# Fitting a minibinder to the pocket of a bacterial prolyl isomerase

A tryptophan lies at the bottom of the pocket of this bacterial peptidyl-prolyl cis-trans isomerase, surrounded by other aromatic rings. The enzyme was the target for a 64-residue helical minibinder. All structures here were modelled, and every verdict on binding is a prediction drawn from the modelled interface, not a measurement.

Target sequence: MTALKLEDTQVGTGPEAITGDTVEVHYIGRLADGKQFDTSCDRGQPFSFRLGAGQVIPGWDSGIVGMKVGGKRRLFIPANLAYGAASPSPDIPANSPLIFDVELLKVTKP

Starting binder: NKFDEELFKDIKEFVEKNGHPFQAFYFFLRAFKEIKSEKYKEKLKELFKEFYEENKDFFESLLQ

Predicted complex (target, then binder):
Amino acid sequence: MTALKLEDTQVGTGPEAITGDTVEVHYIGRLADGKQFDTSCDRGQPFSFRLGAGQVIPGWDSGIVGMKVGGKRRLFIPANLAYGAASPSPDIPANSPLIFDVELLKVTKP
Amino acid sequence: NKFDEELFKDIKEFVEKNGHPFQAFYFFLRAFKEIKSEKYKEKLKELFKEFYEENKDFFESLLQ
């Protein structure tokens, strides 16, 4: 995996997320071998952040732009757009590419 | 400085809204790298201690 790859598994019908918006998502994060390392679903509430503000890994800031509310997108994120050589968890080895399934739930304009 | 104050406010609001999600690691790492003033470094350390305590089992596993 050498570049950010996006696969829309469902195209939404609601507002489009653009840089600067606050977005709310549910997500499942997996390693390249399919092992899940994180999900918002287990916490019972959506994850919220300002898109394009560097609050999340670069693969998210780039890969979520253009989604519409109600949409689902799979993000294939190379390590350099995730955590790179750093290992932020025993579950995520250094230089790990990541796969996220993201559902866009809400867009709030600044 | 104003940059440090605004960055600290952003990460504080992020953690308050989301709790202590795994994604907060990226934001904390970035904030520790970019904040320069000692005042806001100390404030960031205090906020990180809360994150550490909420994820204590994870951090303790790194020491094993």
């Amino acid at each position: 995996m050498t570049a950010l790859k996006l696969e829309d598994t469902q195209v939404g019908t609601g507002p489009e997320a653009i840089t600067g918006d606050t977005v709310e998502v549910h997500y499942i994060g997996r390693l390249a071998d399919g092992k899940q390392f994180d999900t918002s679903c287990d916490r019972g509430q959506p994850f919220s952040f300002r898109l394009g503000a560097g609050q999340v890994i670069p693969g998210w800031d780039s890969g979520i732009v253009g989604m519409k509310v109600g949409g689902k997108r799979r993000l294939f994120i190379p390590a350099n757009l995730a955590y790179g050589a750093a290992s932020p968890s025993p579950d995520i080895p250094a230089n790990s590419p990541l796969i996220f399934d993201v559902e866009l739930l809400k867009v709030t304009k600044p | 400085n104003k940059f440090d104050e605004e960055l600290f406010k952003d990460i504080k609001e992020f953690v308050e809204k989301n709790g202590h999600p795994f994604q907060a690691f990226y934001f904390f790492l970035r904030a520790f790298k970019e904040i320069k003033s000692e005042k806001y470094k100390e404030k960031l350390k205090e906020l990180f201690k809360e994150f550490y305590e909420e994820n204590k089992d994870f951090f303790e596993s790194l020491l094993q």

The binder initially presented Phe22, Gln23 and Tyr26 of its second helix to the pocket, with its first helix beside the target's Phe47 and its tail near the target's Pro90. A script chose the replacements. Each mutant was built on, and compared with, the best design so far, called the template.

## 1. Binder positions 62 and 63

Changing leucine 62 to lysine and leucine 63 to asparagine gave a mutant that ranked better and became the template. In the tail, Lys62 still rested against the target's Pro90, while Asn63 gained a backbone hydrogen bond to the target's Asp91. Farther away, the binder's Gly19 and His20 formed hydrogen bonds to the target's Arg43 and Tyr27, respectively. Polar residues may suit this tail, though neither replacement was tested alone.

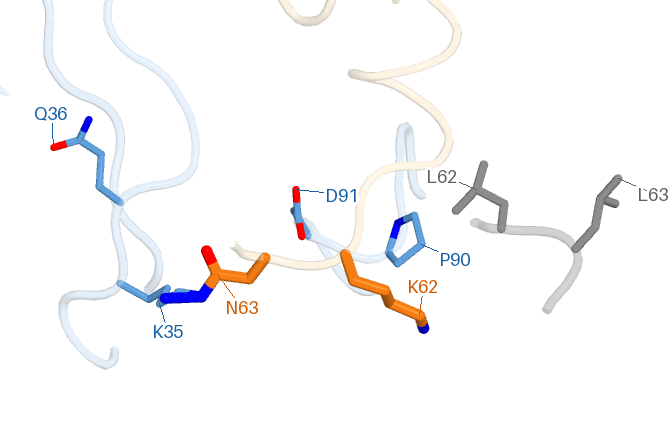
Leucine 62 to lysine and leucine 63 to asparagine near the target's Pro90 and Asp91, with old side chains gray, new ones orange and target residues blue. These views use one predicted model apiece and draw its polar contacts as dashes; the description keeps to bonds found in a majority of the models.

## 2. Binder positions 23 and 62

With glutamine 23 to phenylalanine and lysine 62 to histidine, the ranking was about the same, so the template stayed. Gln23 had touched the target's Phe47 and Trp60; the ring also reached Tyr27, Val56, Ile57 and Phe100. However, His62 left the target's Pro90, and the binder's His20 lost hydrogen bonds, perhaps offsetting the fuller pocket.

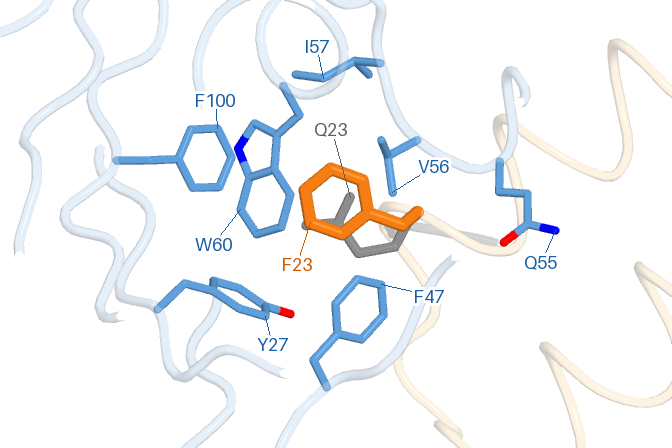
Glutamine 23 to phenylalanine among the target's Tyr27, Phe47, Trp60 and Phe100.

## 3. Binder positions 14, 27 and 63

Phenylalanine 14 to tyrosine, phenylalanine 27 to tyrosine and asparagine 63 to leucine together left the ranking essentially unchanged, and were not kept. Both rings held their contacts, and Tyr14 added a hydrogen bond to the backbone of the target's Gln55. The tail, meanwhile, lost its bond to the target's Asp91 and its contact with Pro90, so gains and losses may have cancelled.

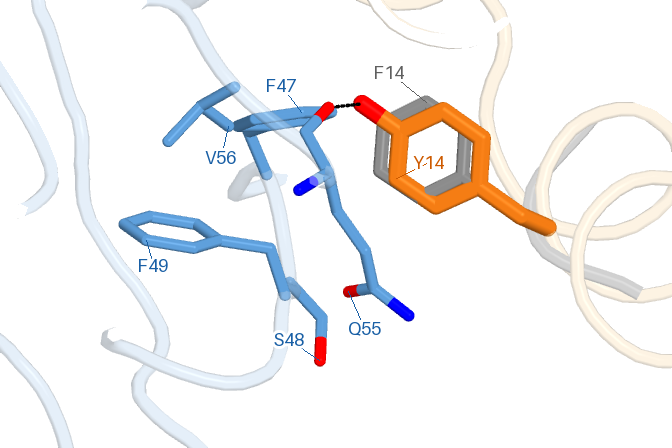
Phenylalanine 14 to tyrosine beside the target's Phe47 and Gln55.

## 4. Binder positions 18 and 22

The mutant carrying asparagine 18 to phenylalanine and phenylalanine 22 to isoleucine ranked worse. Asn18, in the loop before the second helix, had hydrogen-bonded to the backbone of the target's Ser48, which a phenylalanine side chain cannot do. Ile22 stayed against the target's Phe37 but lost Asp38 and Ser89. Either loss could have mattered.

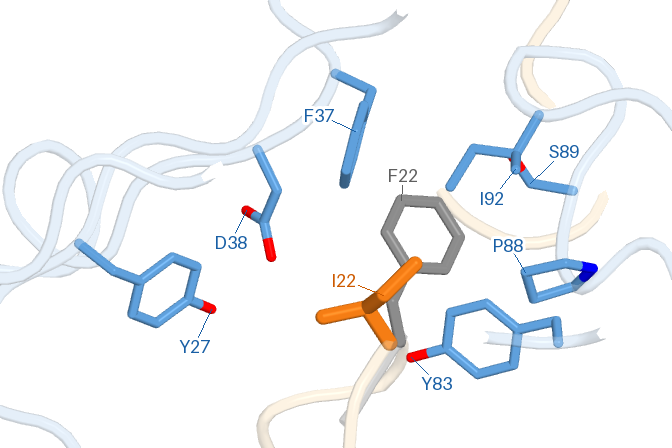
Phenylalanine 22 to isoleucine near the target's Phe37, Tyr83 and Pro88.

## 5. Binder positions 17 and 23

Lysine 17 to arginine, paired with glutamine 23 to arginine, also ranked worse. Position 17 only grazed the target before and after. Arg23 hydrogen-bonded to the target's Tyr27 but no longer reached Trp60, and the binder's His20 lost its own bond to that tyrosine. A charged group was probably a poor match for so aromatic a cavity.

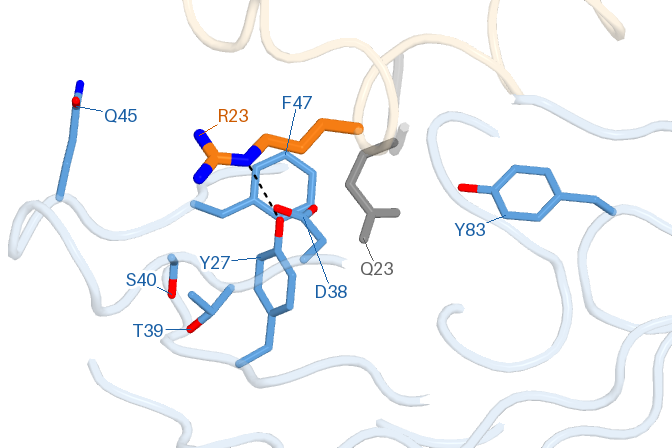
Glutamine 23 to arginine near the target's Tyr27, Asp38 and Phe47.

## 6. Binder positions 22, 23 and 41

Phenylalanine 22 to leucine, glutamine 23 to methionine and lysine 41 to arginine produced a better-ranked mutant, the next template. Leu22 gave up the target's Ser89 and Ile92 but settled against Tyr83 and Phe100, keeping the backbone hydrogen bond to Tyr83. Met23 retained the target's Phe47 and Trp60 and added Val56, Ile57 and Phe100. Position 41 made no lasting contact either way, so the nonpolar pair in the pocket was the likelier cause.

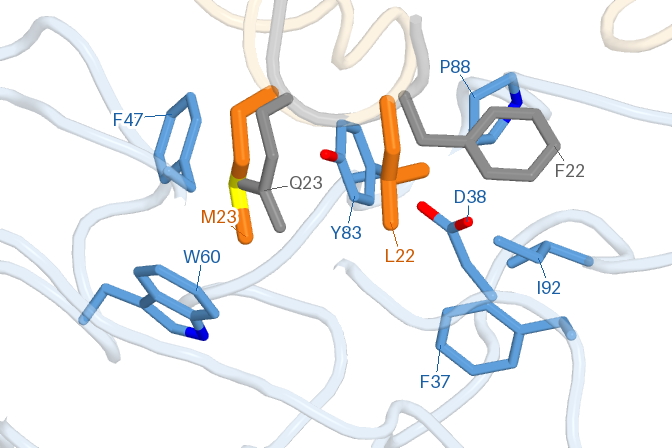
Phenylalanine 22 to leucine and glutamine 23 to methionine among the target's Phe37, Phe47, Trp60 and Tyr83.

## 7. Binder positions 14, 25 and 27

Combining phenylalanine 14 to glutamate, phenylalanine 25 to lysine and phenylalanine 27 to tyrosine made the design rank far worse. Glu14 lost the old ring's contacts with the target's Phe47, Phe49 and Gln55. Lys25 traded packing against the target's Tyr83 and Pro88 for a hydrogen bond to the Pro88 backbone. Since Tyr27 still met the target's Gln55, the charges placed on nonpolar patches were the main suspects.

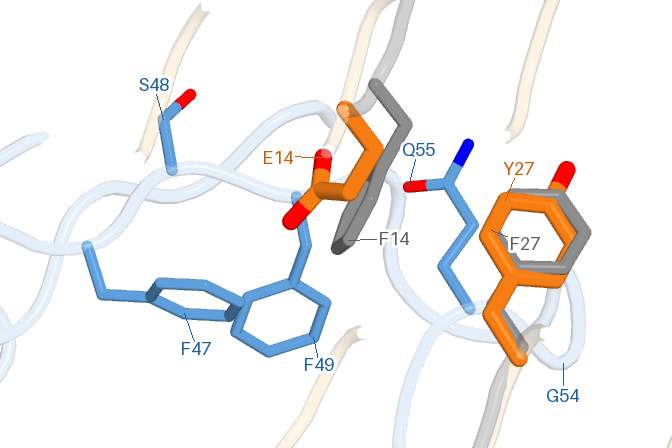
Phenylalanine 14 to glutamate and phenylalanine 27 to tyrosine near the target's Phe47, Phe49 and Gln55.

## 8. Binder positions 19, 25 and 39

A worse ranking followed glycine 19 to aspartate, phenylalanine 25 to arginine and lysine 39 to glutamate. Asp19 gained a backbone hydrogen bond to the target's Arg43, and position 39 remained out of steady contact. Arg25 kept the target's Pro88 but lost Tyr83, again suggesting that a ring served this position well.

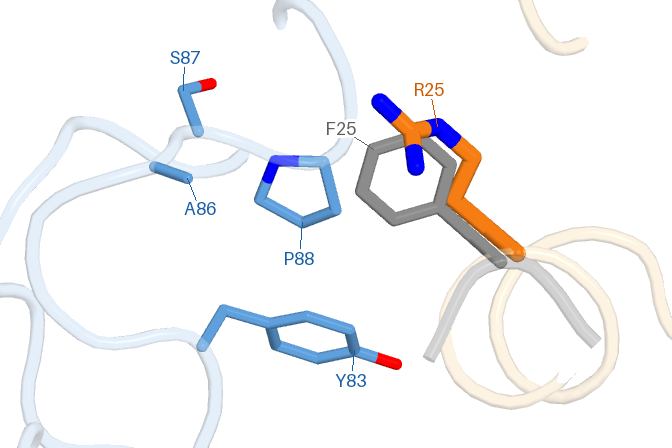
Phenylalanine 25 to arginine beside the target's Tyr83 and Pro88.

## 9. Binder positions 25 and 26

With phenylalanine 25 to proline and tyrosine 26 to histidine, the mutant ranked worse than the template. Both positions lost contact with the target's Tyr83, although His26 stayed against Val56, Ile57 and Pro58 and hydrogen-bonded to the Val56 backbone. Proline lacks the amide hydrogen that a helix normally uses, so it may also have strained the second helix.

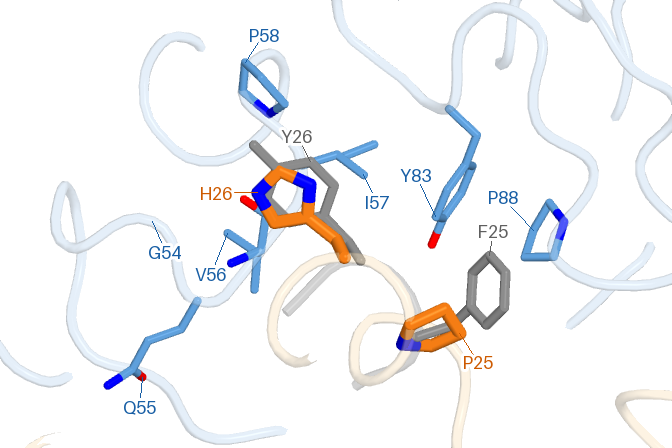
Phenylalanine 25 to proline and tyrosine 26 to histidine near the target's Val56, Ile57, Tyr83 and Pro88.

## 10. Binder positions 18, 22 and 58

Asparagine 18 to aspartate, leucine 22 to isoleucine and phenylalanine 58 to tyrosine together ranked worse. Asp18 lost the hydrogen bond to the backbone of the target's Ser48, plausibly because a carboxylate has no hydrogen to donate. Ile22 touched the target's Ile92 but withdrew from Phe37, Asp38 and Phe100. On the third helix, Tyr58 only brushed the target's Ser89, where phenylalanine had rested.

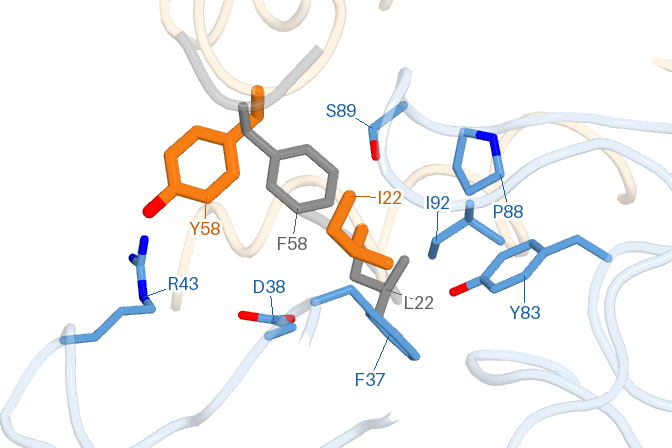
Leucine 22 to isoleucine and phenylalanine 58 to tyrosine near the target's Phe37, Tyr83 and Ser89.

## 11. Binder positions 14 and 22

Phenylalanine 14 to leucine with leucine 22 to methionine yielded a worse-ranked design. Leu14 touched the same target residues as the ring had, and Met22 merely exchanged the target's Pro88 for Ile92. The contacts offered no clear explanation.

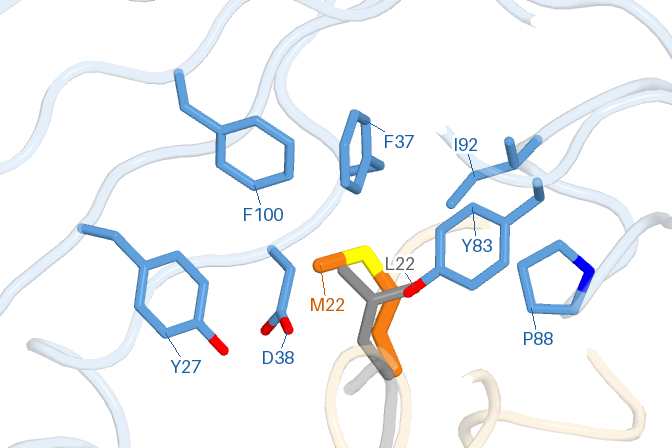
Leucine 22 to methionine among the target's Phe37, Tyr83, Ile92 and Phe100.

## 12. Binder positions 22, 26 and 58

After leucine 22 to methionine, tyrosine 26 to leucine and phenylalanine 58 to threonine, the mutant ranked far worse. The binder could not be placed reliably, so no new contacts could be read. Met22 had been accommodated in the previous mutant, which cast suspicion on the removed rings: Tyr26 had covered the target's Val56, Ile57, Pro58 and Tyr83, and Phe58 had met its Ser89.

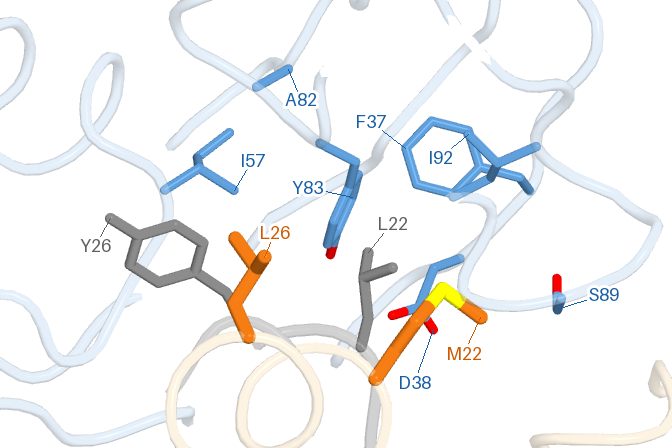
Leucine 22 to methionine and tyrosine 26 to leucine, drawn with the target's Phe37, Ile57 and Tyr83.

## 13. Binder positions 14 and 27

The pairing of phenylalanine 14 to methionine and phenylalanine 27 to leucine ranked worse. Both still touched the target's Gln55, but Met14 lost Phe49, and the salt bridge from the binder's Asp10 to the target's Arg50 disappeared. Flat rings may have seated the first helix more firmly than aliphatic chains did.

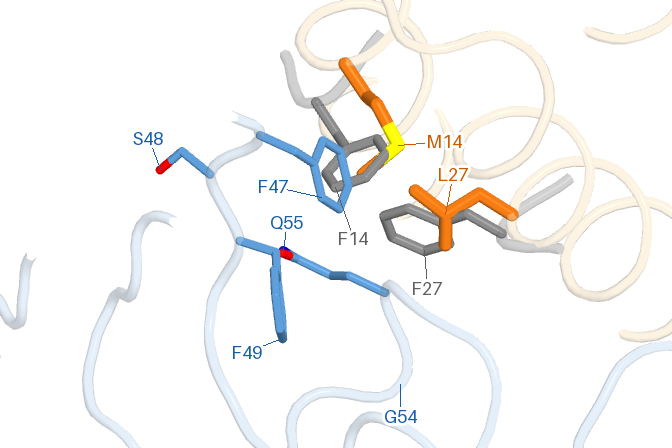
Phenylalanine 14 to methionine and phenylalanine 27 to leucine near the target's Phe47, Phe49 and Gln55.

## 14. Binder positions 23 and 59

Methionine 23 to lysine and phenylalanine 59 to leucine led to a worse ranking. Lys23 formed a salt bridge with the target's Asp38 and a hydrogen bond to Tyr27, but lost Val56, Ile57 and Phe100. Position 59 remained marginal. As with arginine, the polar bonds probably did not repay the cost of burying a charge.

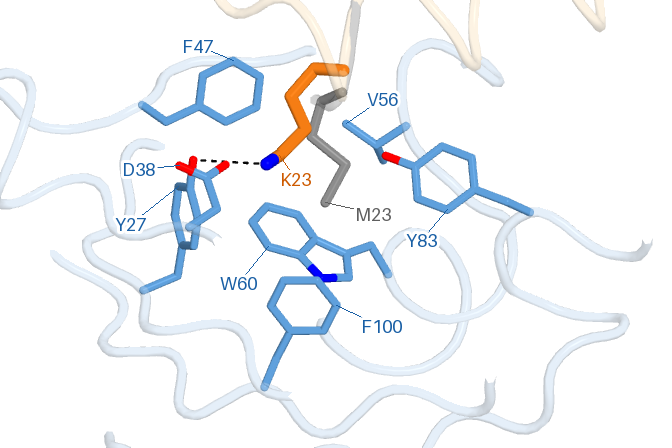
Methionine 23 to lysine among the target's Tyr27, Asp38 and Trp60.

## 15. Binder positions 22 and 61

The design with leucine 22 to valine and serine 61 to histidine ranked worse. The shorter Val22 no longer reached the target's Pro88 or Phe100, while position 61 only skimmed Pro90 and Asp91, as before. Like isoleucine, valine branches close to the backbone, a shape that may have fitted this corner less well.

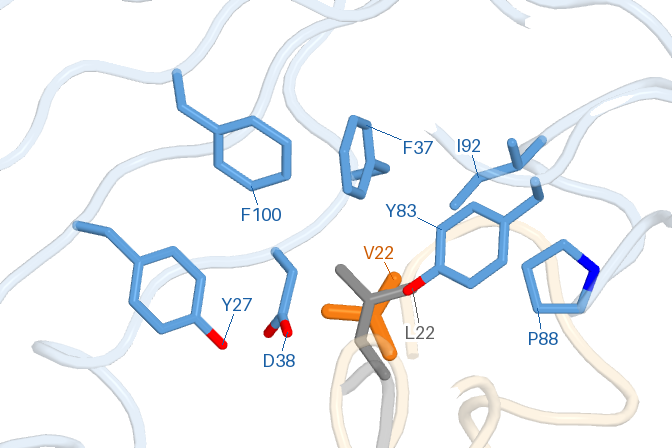
Leucine 22 to valine near the target's Phe37, Tyr83, Pro88 and Phe100.

## 16. Binder positions 9 and 19

Lysine 9 to glutamate and glycine 19 to asparagine gave a mutant that ranked better and took over as template. Position 9 had no stable contact in either form, and Asn19, like glycine, lay only loosely near the target's Arg43 and Gln45. The gains were next door: the binder's His20 nestled against the target's Tyr27 and Gln45, and its Lys17 made a backbone hydrogen bond to Gln45. The effect may have been indirect, through the loop's shape.

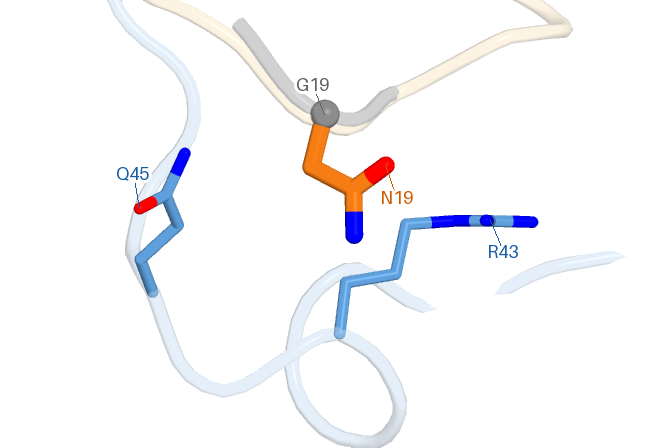
Glycine 19 to asparagine beside the target's Arg43 and Gln45.

## 17. Binder positions 10, 27 and 61

Aspartate 10 to glutamine, phenylalanine 27 to histidine and serine 61 to tryptophan ranked far worse in combination. Neutral Gln10 lost the salt bridge to the target's Arg50. His27 still met the target's Gln55 and Trp61 leaned on Asp91, but the binder's His20 lost packing against the target's Tyr27 and Gln45. The missing charge pair was a plausible cause, though it was not isolated.

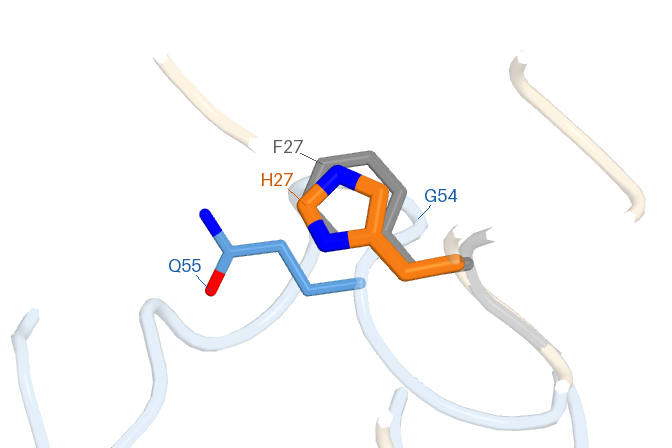
Phenylalanine 27 to histidine beside the target's Gly54 and Gln55.

## 18. Binder positions 24 and 61

With alanine 24 to valine and serine 61 to lysine, the mutant ranked better and was kept. Position 24, in the second helix, made no persistent target contact, and position 61 stayed at the fringe. Elsewhere, the binder's Phe14, Lys17 and Tyr26 gained contacts with the target's Phe49, Ser48 and Gln55, respectively. The replaced residues' own contacts did not explain the gain.

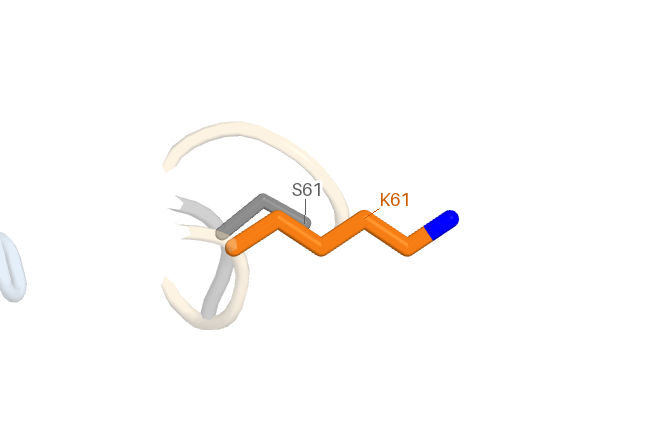
Serine 61 to lysine, with no target residue close enough to be drawn.

## The final design and what the target wants

Mutant 18 was the best overall, carrying the replacements from mutants 1, 6, 16 and 18. It ranked far better than the starting binder, and its interface was predicted with confidence.

Final binder: NKFDEELFEDIKEFVEKNNHPLMVFYFFLRAFKEIKSEKYREKLKELFKEFYEENKDFFEKKNQ

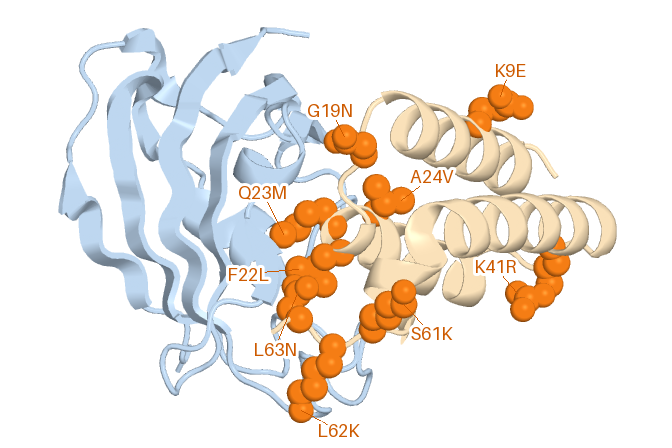
The final complex, with the target pale blue, the binder pale orange and side chains that differ from the start as orange spheres.

Because replacements always came in groups, individual preferences remained inferences. In the pocket, the predictions favored nonpolar side chains: leucine at binder position 22, against the target's Phe37 and Tyr83, and methionine at 23, against its Phe47, Trp60 and Phe100. Around them, they favored aromatic rings at binder position 14, on the target's Phe47 and Phe49; at 25 and 26, against its Tyr83; and at 27, beside its Gln55.

At the rim, the favored design used polar partners. The binder's Asp10 paired with the target's Arg50, while Asn18, His20 and Arg30 hydrogen-bonded to the target's backbone. A polar tail lay along the target's Pro90 and Asp91.

The predictions argued against charges at binder positions 14, 23 and 25, valine or isoleucine at 22, proline at 25, and giving up Asp10, Asn18 or Tyr26. Above all, they favored keeping the pocket's nonpolar packing over trading it for a new hydrogen bond or salt bridge.